Researcher: The target is the allosteric (dimerisation) domain-containing protein of 2-isopropylmalate synthase LeuA, from Paenibacillaceae.

Target sequence: MKDWRNITIEGIGSIEKVVAEFNVWPDHRLSISKFKVKIREKKSGSFFGTANVAVKSQIDGEPDWISGSGDTVAEALEDTVRNFLSTLDGFSELLEDDFIWADLYDF

Starting nanobody, numbered sequentially along the chain: QLQLVESGGGLVQAGGSLRLSCTASGSTGQMGWFRQGPGKEREFVASINRSGFVTYYVDSVKGRFTISRDNAKNTLYLQMNSLKSEDTAVYYCAAITKPFTDEYDHWGKGTRVTVSS

Modelled complex:
């Protein structure tokens, strides 16, 4: 049986399986309304999540992109969202301009 | 090309402490420490995101090892306390330089840590 993990095609470096995409609505204390989390299945069978939003690091102003992981889609989602929220802990006030957004197709 | 250079390895008695450093030649995203013991496959030890707010540890080192970074010096650290003989390994620094992936794309050559009883 052909498994997508084992596909090898000349000229192709890698293949990723995207298994879910979630809309996430923060509560009113954040200055943003909605962001997305994309969940990829790893070759190991575990899951990897990325968000299309990051806060600008207070150290150098660059985006603090994060990821999450888990043995299930739900665990990877929760880990990703919690990791995103943890990057906000150093801010006394969050403004819309404190966030950077990835292209919807490139996260 | 990004270069990663580990230092701080050596011989230490069980129960002792050691601090590893890894100097990067430029800025990086997520960084991590891996180790390879004699006759074993390389295993994950710890990782830290770019800002330093998000860390992960393999269970066998939780509470004993602390990963940190100083982005002004482009330096990654691993503080290793309460060392055990099973911590004996070559320790590798690694970095992820592209966003939205968990694949480490740059590796150091390693530094040897030997824990004697």
């Amino acid at each position: 049986m052909k498994d997508w993990r084992n596909i090898t095609i000349e000229g192709i470096g890698s293949i990723e399986k995207v298994v879910a995409e979630f809309n996430v609505w923060p509560d009113h204390r954040l200055s943003i309304s909605k962001f997305k989390v994309k969940i990829r299945e790893k070759k190991s069978g575990s899951f990897f999540g990325t968000a299309n939003v990051a806060v600008k690091s207070q150290i150098d102003g660059e985006p603090d992109w994060i990821s999450g992981s888990g043995d299930t889609v739900a665990e990877a989602l929760e880990d990703t969202v919690r990791n995103f929220l943890s990057t906000l802990d150093g801010f006394s006030e969050l403004l819309e301009d404190d966030f950077i957004w990835a292209d919807l197709y490139d996260f | 090309q990004l270069q990663l250079v580990e230092s701080g390895g050596g011989l230490v008695q069980a129960g002792g402490s050691l601090r590893l450093s890894c100097t990067a030649s430029g800025s990086t995203g997520q960084m991590g420490w891996f180790r390879q013991g004699p006759g074993k496959e390389r295993e994950f030890v710890a990782s830290i995101n770019r800002s330093g707010f998000v860390t992960y540890y393999v269970d066998s080192v939780k509470g004993r090892f602390t990963i940190s970074r100083d982005n002004a010096k482009n330096t990654l650290y691993l503080q290793m306390n309460s060392l055990k003989s099973e911590d004996t390994a070559v320790y590798y620094c690694a970095a992820i330089t592209k966003p939205f992936t968990d694949e480490y794309d740059h590796w150091g050559k390693g530094t040897r840590v030997t824990v004697s009883s």

Modeller: All the structures and binding effects here, however plausible, are computed predictions rather than measurements.

Researcher: Is the nanobody's T101W variant a stronger or weaker binder than the starting design?

Modeller: Weaker, by prediction. Binder T101 only grazes target F48, and with tryptophan there is no reliable binding pose. The large ring may not fit there. The starting design remains our template, the best so far.

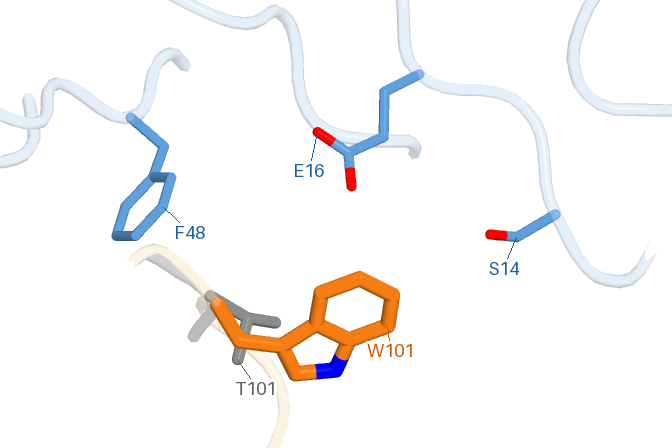
T101W near target S14, E16 and F48, with the old side chain gray, the new one orange and target residues blue. Only one of the repeated predictions is pictured each time, with dashes for its possible hydrogen bonds; the description keeps to bonds found in a majority of the models.

Researcher: Does the F53S variant still hold onto the target as well as before?

Modeller: Yes, it is predicted to hold even better. Phenylalanine merely brushes target S86 and T87, whereas serine settles against S86. A small polar side chain probably suits this hydroxyl-bearing stretch of helix. F53S joins the template.

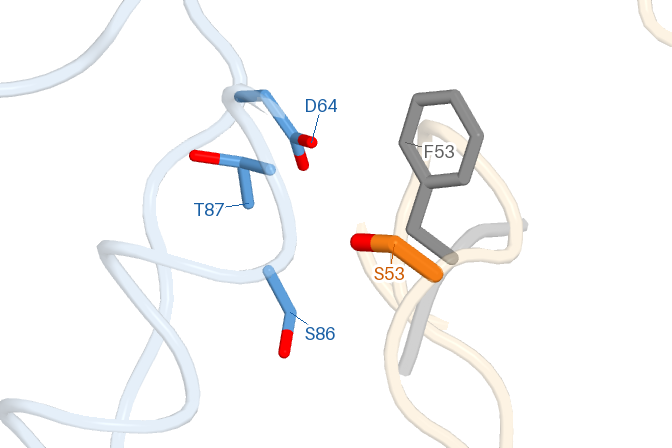
F53S beside target D64, S86 and T87.

Researcher: How should F100E with D102L rank against the template?

Modeller: Far below it in predicted binding, with no dependable pose. Binder F100 rests against target T50, W65, A102, D106 and F107, while binder D102 forms a salt bridge with target K42 and lies against F48. Putting charge into a largely hydrophobic patch and removing it opposite lysine could both be costly.

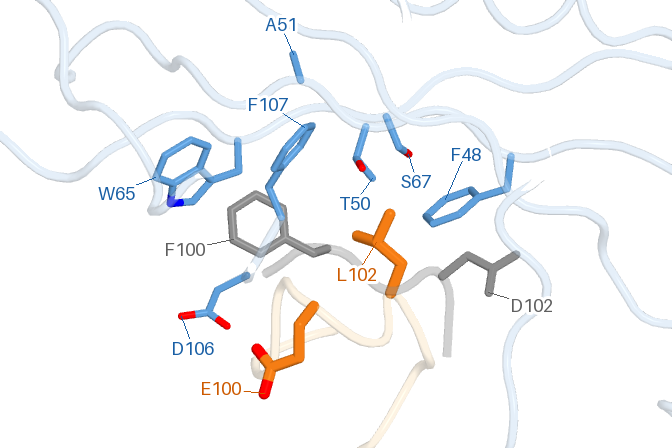
F100E and D102L laid onto the earlier pose, with target F48, T50, W65, D106 and F107.

Researcher: Does Y56I help or hurt?

Modeller: It hurts predicted binding. The tyrosine hydrogen-bonds to D79 and N83 on the target helix. Isoleucine, shorter and without a hydroxyl, keeps no stable contact, which likely explains the loss.

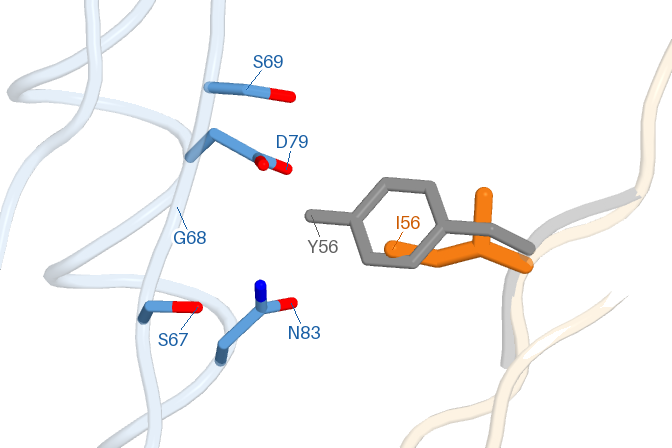
Y56I with target S67, D79 and N83.

Researcher: Is the binder stronger or weaker with S53F and Y56F?

Modeller: Much weaker in the prediction, and it cannot be placed with confidence. S53F undoes the earlier gain at target S86, and Y56F removes the hydroxyl that bonds to target D79 and N83. Both may contribute.

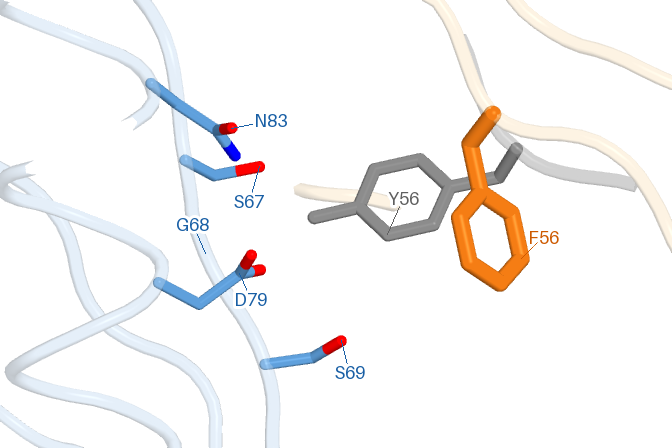
Y56F near target S69, D79 and N83.

Researcher: Does the R50T variant hold on as well as the template?

Modeller: No, it is expected to hold far less well. Binder R50 makes a salt bridge with target D60 and leans on E62, while threonine yields no trustworthy pose. This acidic loop seems to need arginine's reach and positive charge.

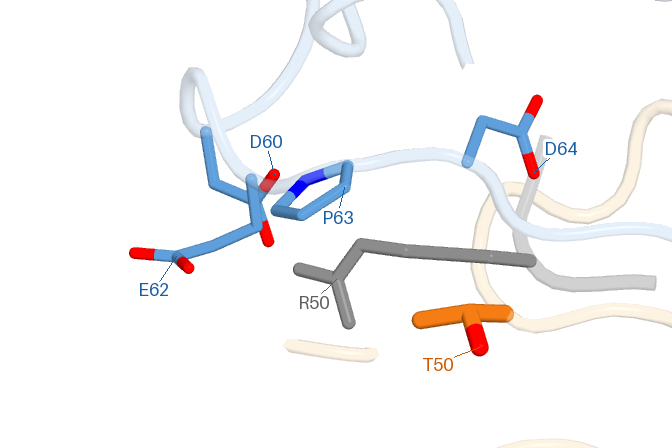
R50T beside target D60, E62 and D64.

Researcher: Where does V54T with D102E rank?

Modeller: Below the template in computed binding. Threonine sits against target N83 as valine does, and glutamate keeps both the salt bridge to target K42 and the contact with F48. The contacts do not explain the decline.

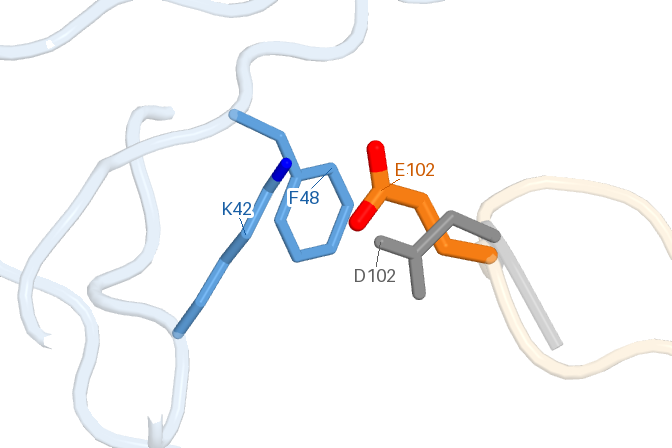
D102E with target K42 and F48.

Researcher: Does S53G help or hurt?

Modeller: It is predicted to hurt. Serine nestles against target S86, but glycine hardly reaches it. So serine's advantage over phenylalanine probably involves its own contact as well as the removal of bulk.

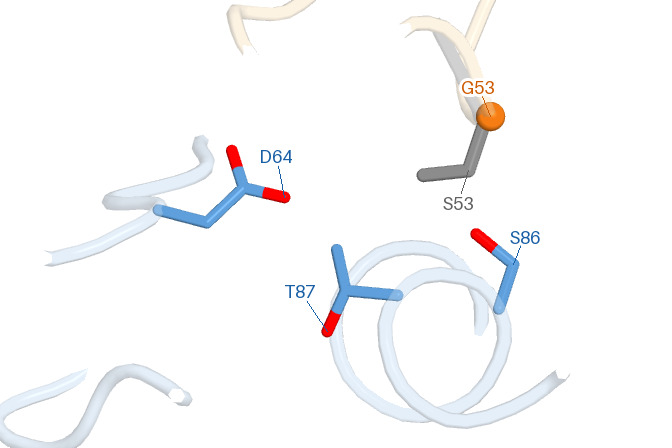
S53G near target D64, S86 and T87.

Researcher: Do Q30P and S53R make a stronger or weaker binder?

Modeller: A weaker one, as modelled. Proline loses glutamine's faint contact with target S67. Arginine trades serine's fit against target S86 for a hydrogen bond to the backbone of D89. This round cannot separate their effects.

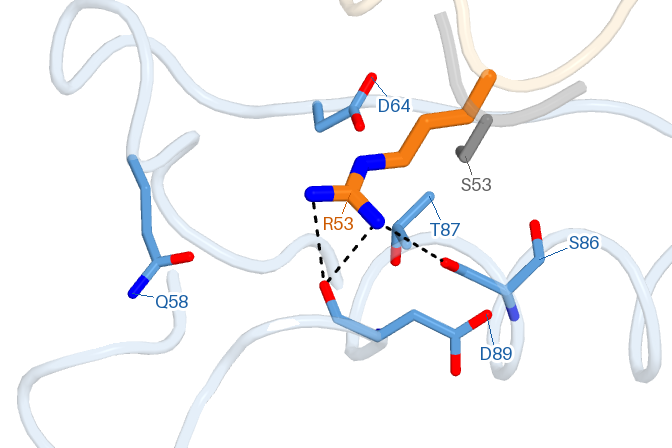
S53R with target S86, T87 and D89.

Researcher: With D102W, does the nanobody hold on as well as before?

Modeller: No, its predicted hold is poorer. Tryptophan lies against target F48 and S67 but gives up the salt bridge to K42, and binder F100 loses touch with target T50. Extra surface apparently cannot replace the charge pair.

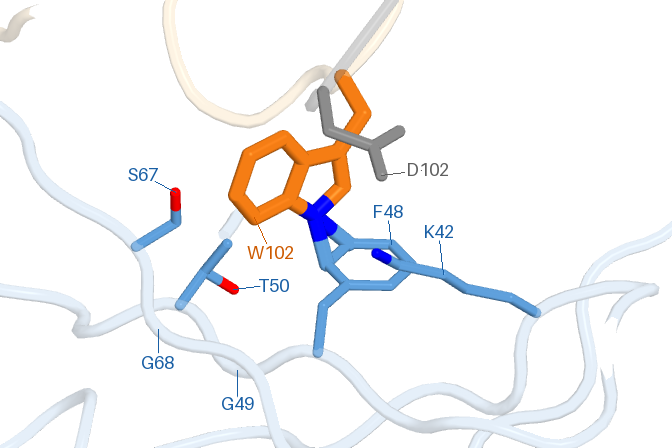
D102W among target K42, F48, T50 and S67.

Researcher: How should S53R with T101P be ranked?

Modeller: Below the template, by prediction. Arginine leaves target S86 for T87 and the backbone of D89, and proline grazes target E16 instead of F48. Binder D102 also swaps its salt bridge with target K42 for a hydrogen bond to S67. Proline may reshape that binder loop, but neither substitution is isolated.

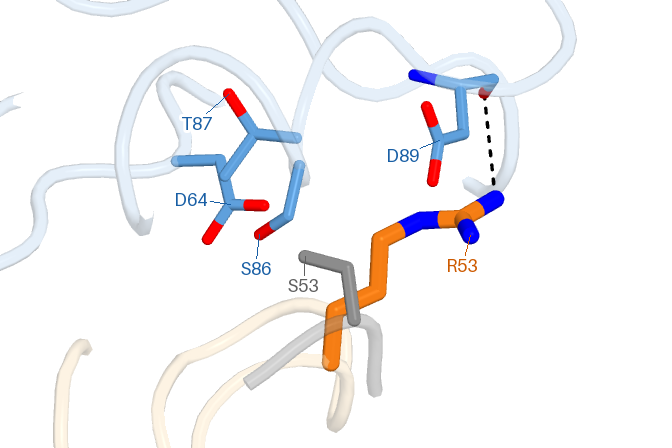
S53R beside target D64, S86, T87 and D89.

Researcher: Does pairing R50Y with S53F help or hurt?

Modeller: It hurts modelled binding badly, leaving no credible pose. Tyrosine cannot reproduce arginine's salt bridge to target D60, and phenylalanine replaces the serine that fits against target S86. Earlier rounds make both substitutions suspect.

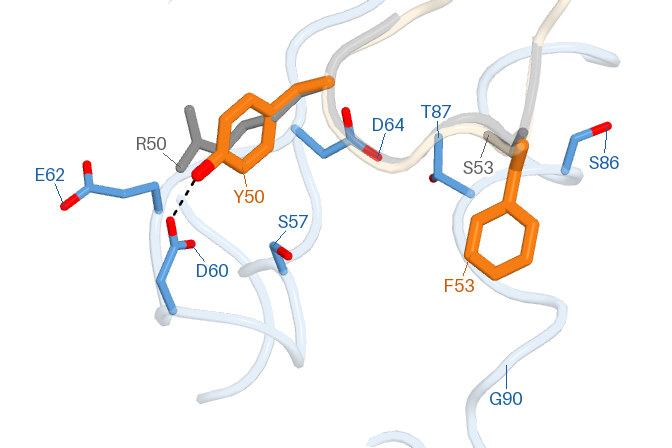
R50Y and S53F with target D60, E62, S86 and T87.

Researcher: Is the variant with V54N and F100Y stronger or weaker?

Modeller: Stronger, the prediction says. Asparagine keeps valine's contact with target N83 and adds a hydrogen bond to its backbone. Tyrosine stays against target W65, A102, D106 and F107, though no longer T50. The pair adds polarity while preserving aromatic packing, and either could supply the gain. Both enter the template.

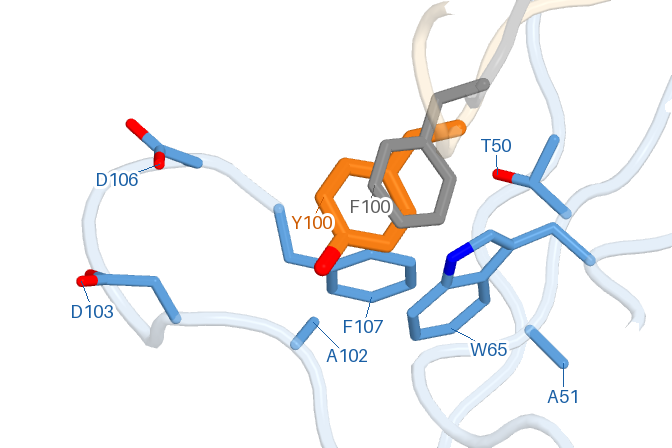
F100Y among target T50, W65, A102, D106 and F107.

Researcher: Does it hold on as well with R50V and S51N?

Modeller: No, far less well in the model, and the pose moves. In the template, binder R50 pairs with target D60, and both its backbone and binder S51 hydrogen-bond to target D64. Valine just rests against target D64 and T87, asparagine against S86, and binder N49 loses target I66. Losing the polar links to the acidic loop probably unseats the binder.

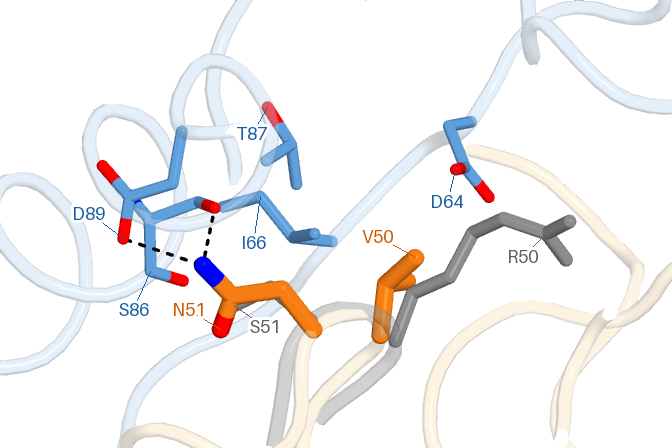
R50V and S51N near target D64, S86 and T87, with the old binder laid onto the new pose.

Researcher: Where does Y104F rank against the template?

Modeller: Above it in predicted binding, so Y104F is carried forward. Neither ring makes a lasting target contact, but binder Q30 gains packing against target I66. Any benefit is presumably indirect, perhaps through the arrangement of the binder's loops.

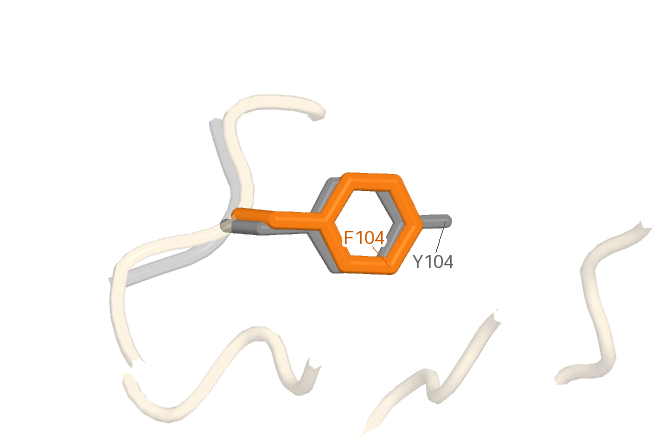
Y104F, with no target residue close enough to be drawn.

Researcher: Do S53D and Y56F together help or hurt?

Modeller: They hurt predicted binding severely. Serine's hydrogen bond to target S86 and tyrosine's to D79 and N83 disappear, and in the shifted pose the new aspartate lies near target D79, where like charges would repel. Binder Q30 loses target I66 and S67, binder N49 moves from target D64 to D79 and N83, and binder S27 bonds to target S57. These new bonds apparently do not compensate.

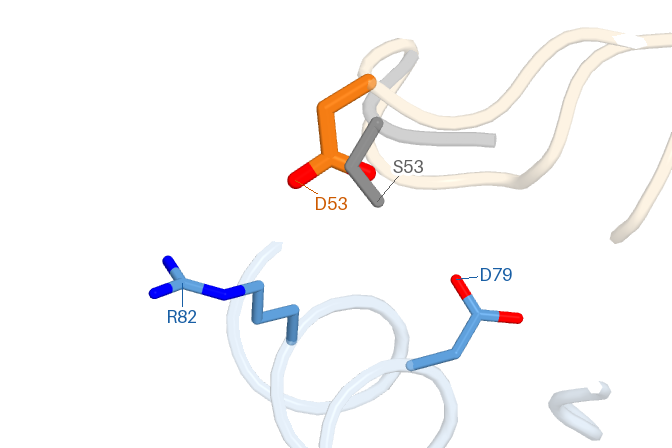
S53D near target D79 and R82, with the old binder laid onto the new pose.

Researcher: Is the Y100F variant stronger or weaker?

Modeller: Much weaker, as computed. Phenylalanine keeps tyrosine's partners and regains target T50, while binder Q30 loses target I66. This reversal isolates the hydroxyl and favors Y100 in the current template, although the contacts do not account for so large a drop.

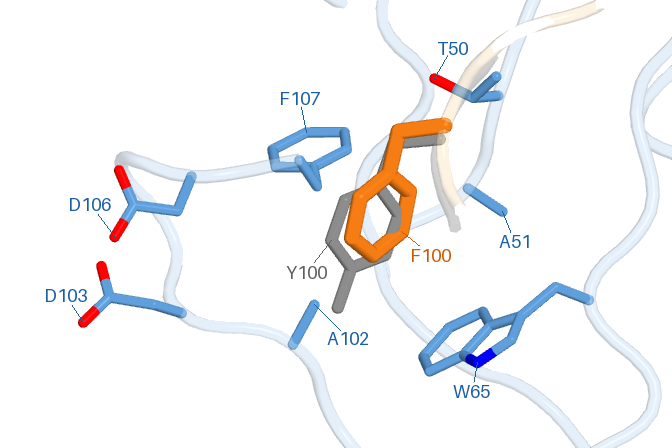
Y100F with target T50, W65, A102, D106 and F107.

Researcher: Does the variant with S51N and N54Y hold on as well as before?

Modeller: Yes, about as well, by prediction. Binder N51 trades serine's hydrogen bond with target D64 for one to the backbone of T87. Binder Y54 gives up bonds to target S86 and the N83 backbone, but bonds to D79 and lies along D79, R82, N83 and S86. Nearby, binder N49 switches from target D64 to N83, and binder R50 gains a salt bridge with D64. Gains and losses seem to cancel, and the template is unchanged.

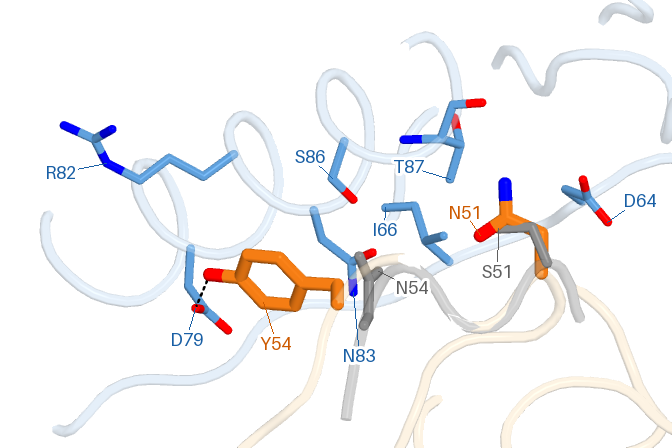
N54Y and S51N with target D64, D79, R82, N83, S86 and T87.

Researcher: How should N49L be ranked?

Modeller: Far below the template in expected binding. Leucine keeps the contact with target I66 and adds N83, but cannot make asparagine's hydrogen bond to D64. Binder R50 also loses its backbone bond to D64, binder Q30 loses I66, and binder N54 bonds to the side chain of N83 instead of its backbone. Asparagine probably helps organize this network.

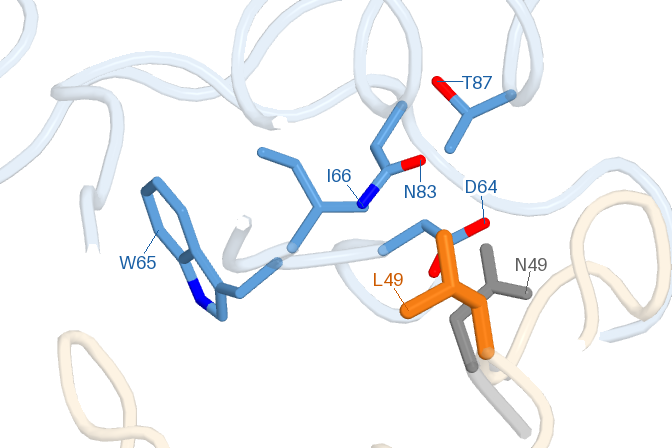
N49L beside target D64, I66 and N83.

Researcher: Which design is best overall?

Modeller: The one carrying F53S, V54N, F100Y and Y104F. It is predicted to bind far better than the start, with a confidently modelled interface.

Its sequence: QLQLVESGGGLVQAGGSLRLSCTASGSTGQMGWFRQGPGKEREFVASINRSGSNTYYVDSVKGRFTISRDNAKNTLYLQMNSLKSEDTAVYYCAAITKPYTDEFDHWGKGTRVTVSS

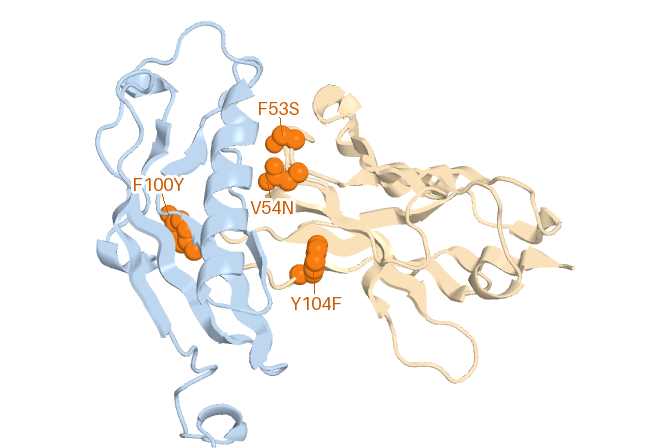
The whole final complex, with the target pale blue, the binder pale orange and side chains that differ from the start as orange spheres.

Researcher: What does this target want from a binder?

Modeller: At the target's acidic loop, the predictions favor positive charge and hydrogen-bond donors: binder R50 for target D60, and binder N49 and S51 for target D64. Along the target helix they favor a small serine at binder position 53, facing S86, and a tyrosine at 56, whose hydroxyl reaches D79 and N83. Asparagine suits position 54, though tyrosine there does about as well when paired with S51N.

The patch around target W65 and F107 prefers an aromatic ring at binder position 100, tyrosine over phenylalanine, with binder P99 also against W65. Target K42 is best met by aspartate at binder position 102. Phenylalanine is favored at 104 without a steady contact of its own, perhaps by helping binder Q30 sit against target I66 and S67.

The predictions argue against removing the binder's charges at 50 or 102, putting nonpolar side chains at 49 or 56, or adding tryptophan's bulk at 101. Every variant that replaces S53 also fares worse, whether the substitution comes alone or paired.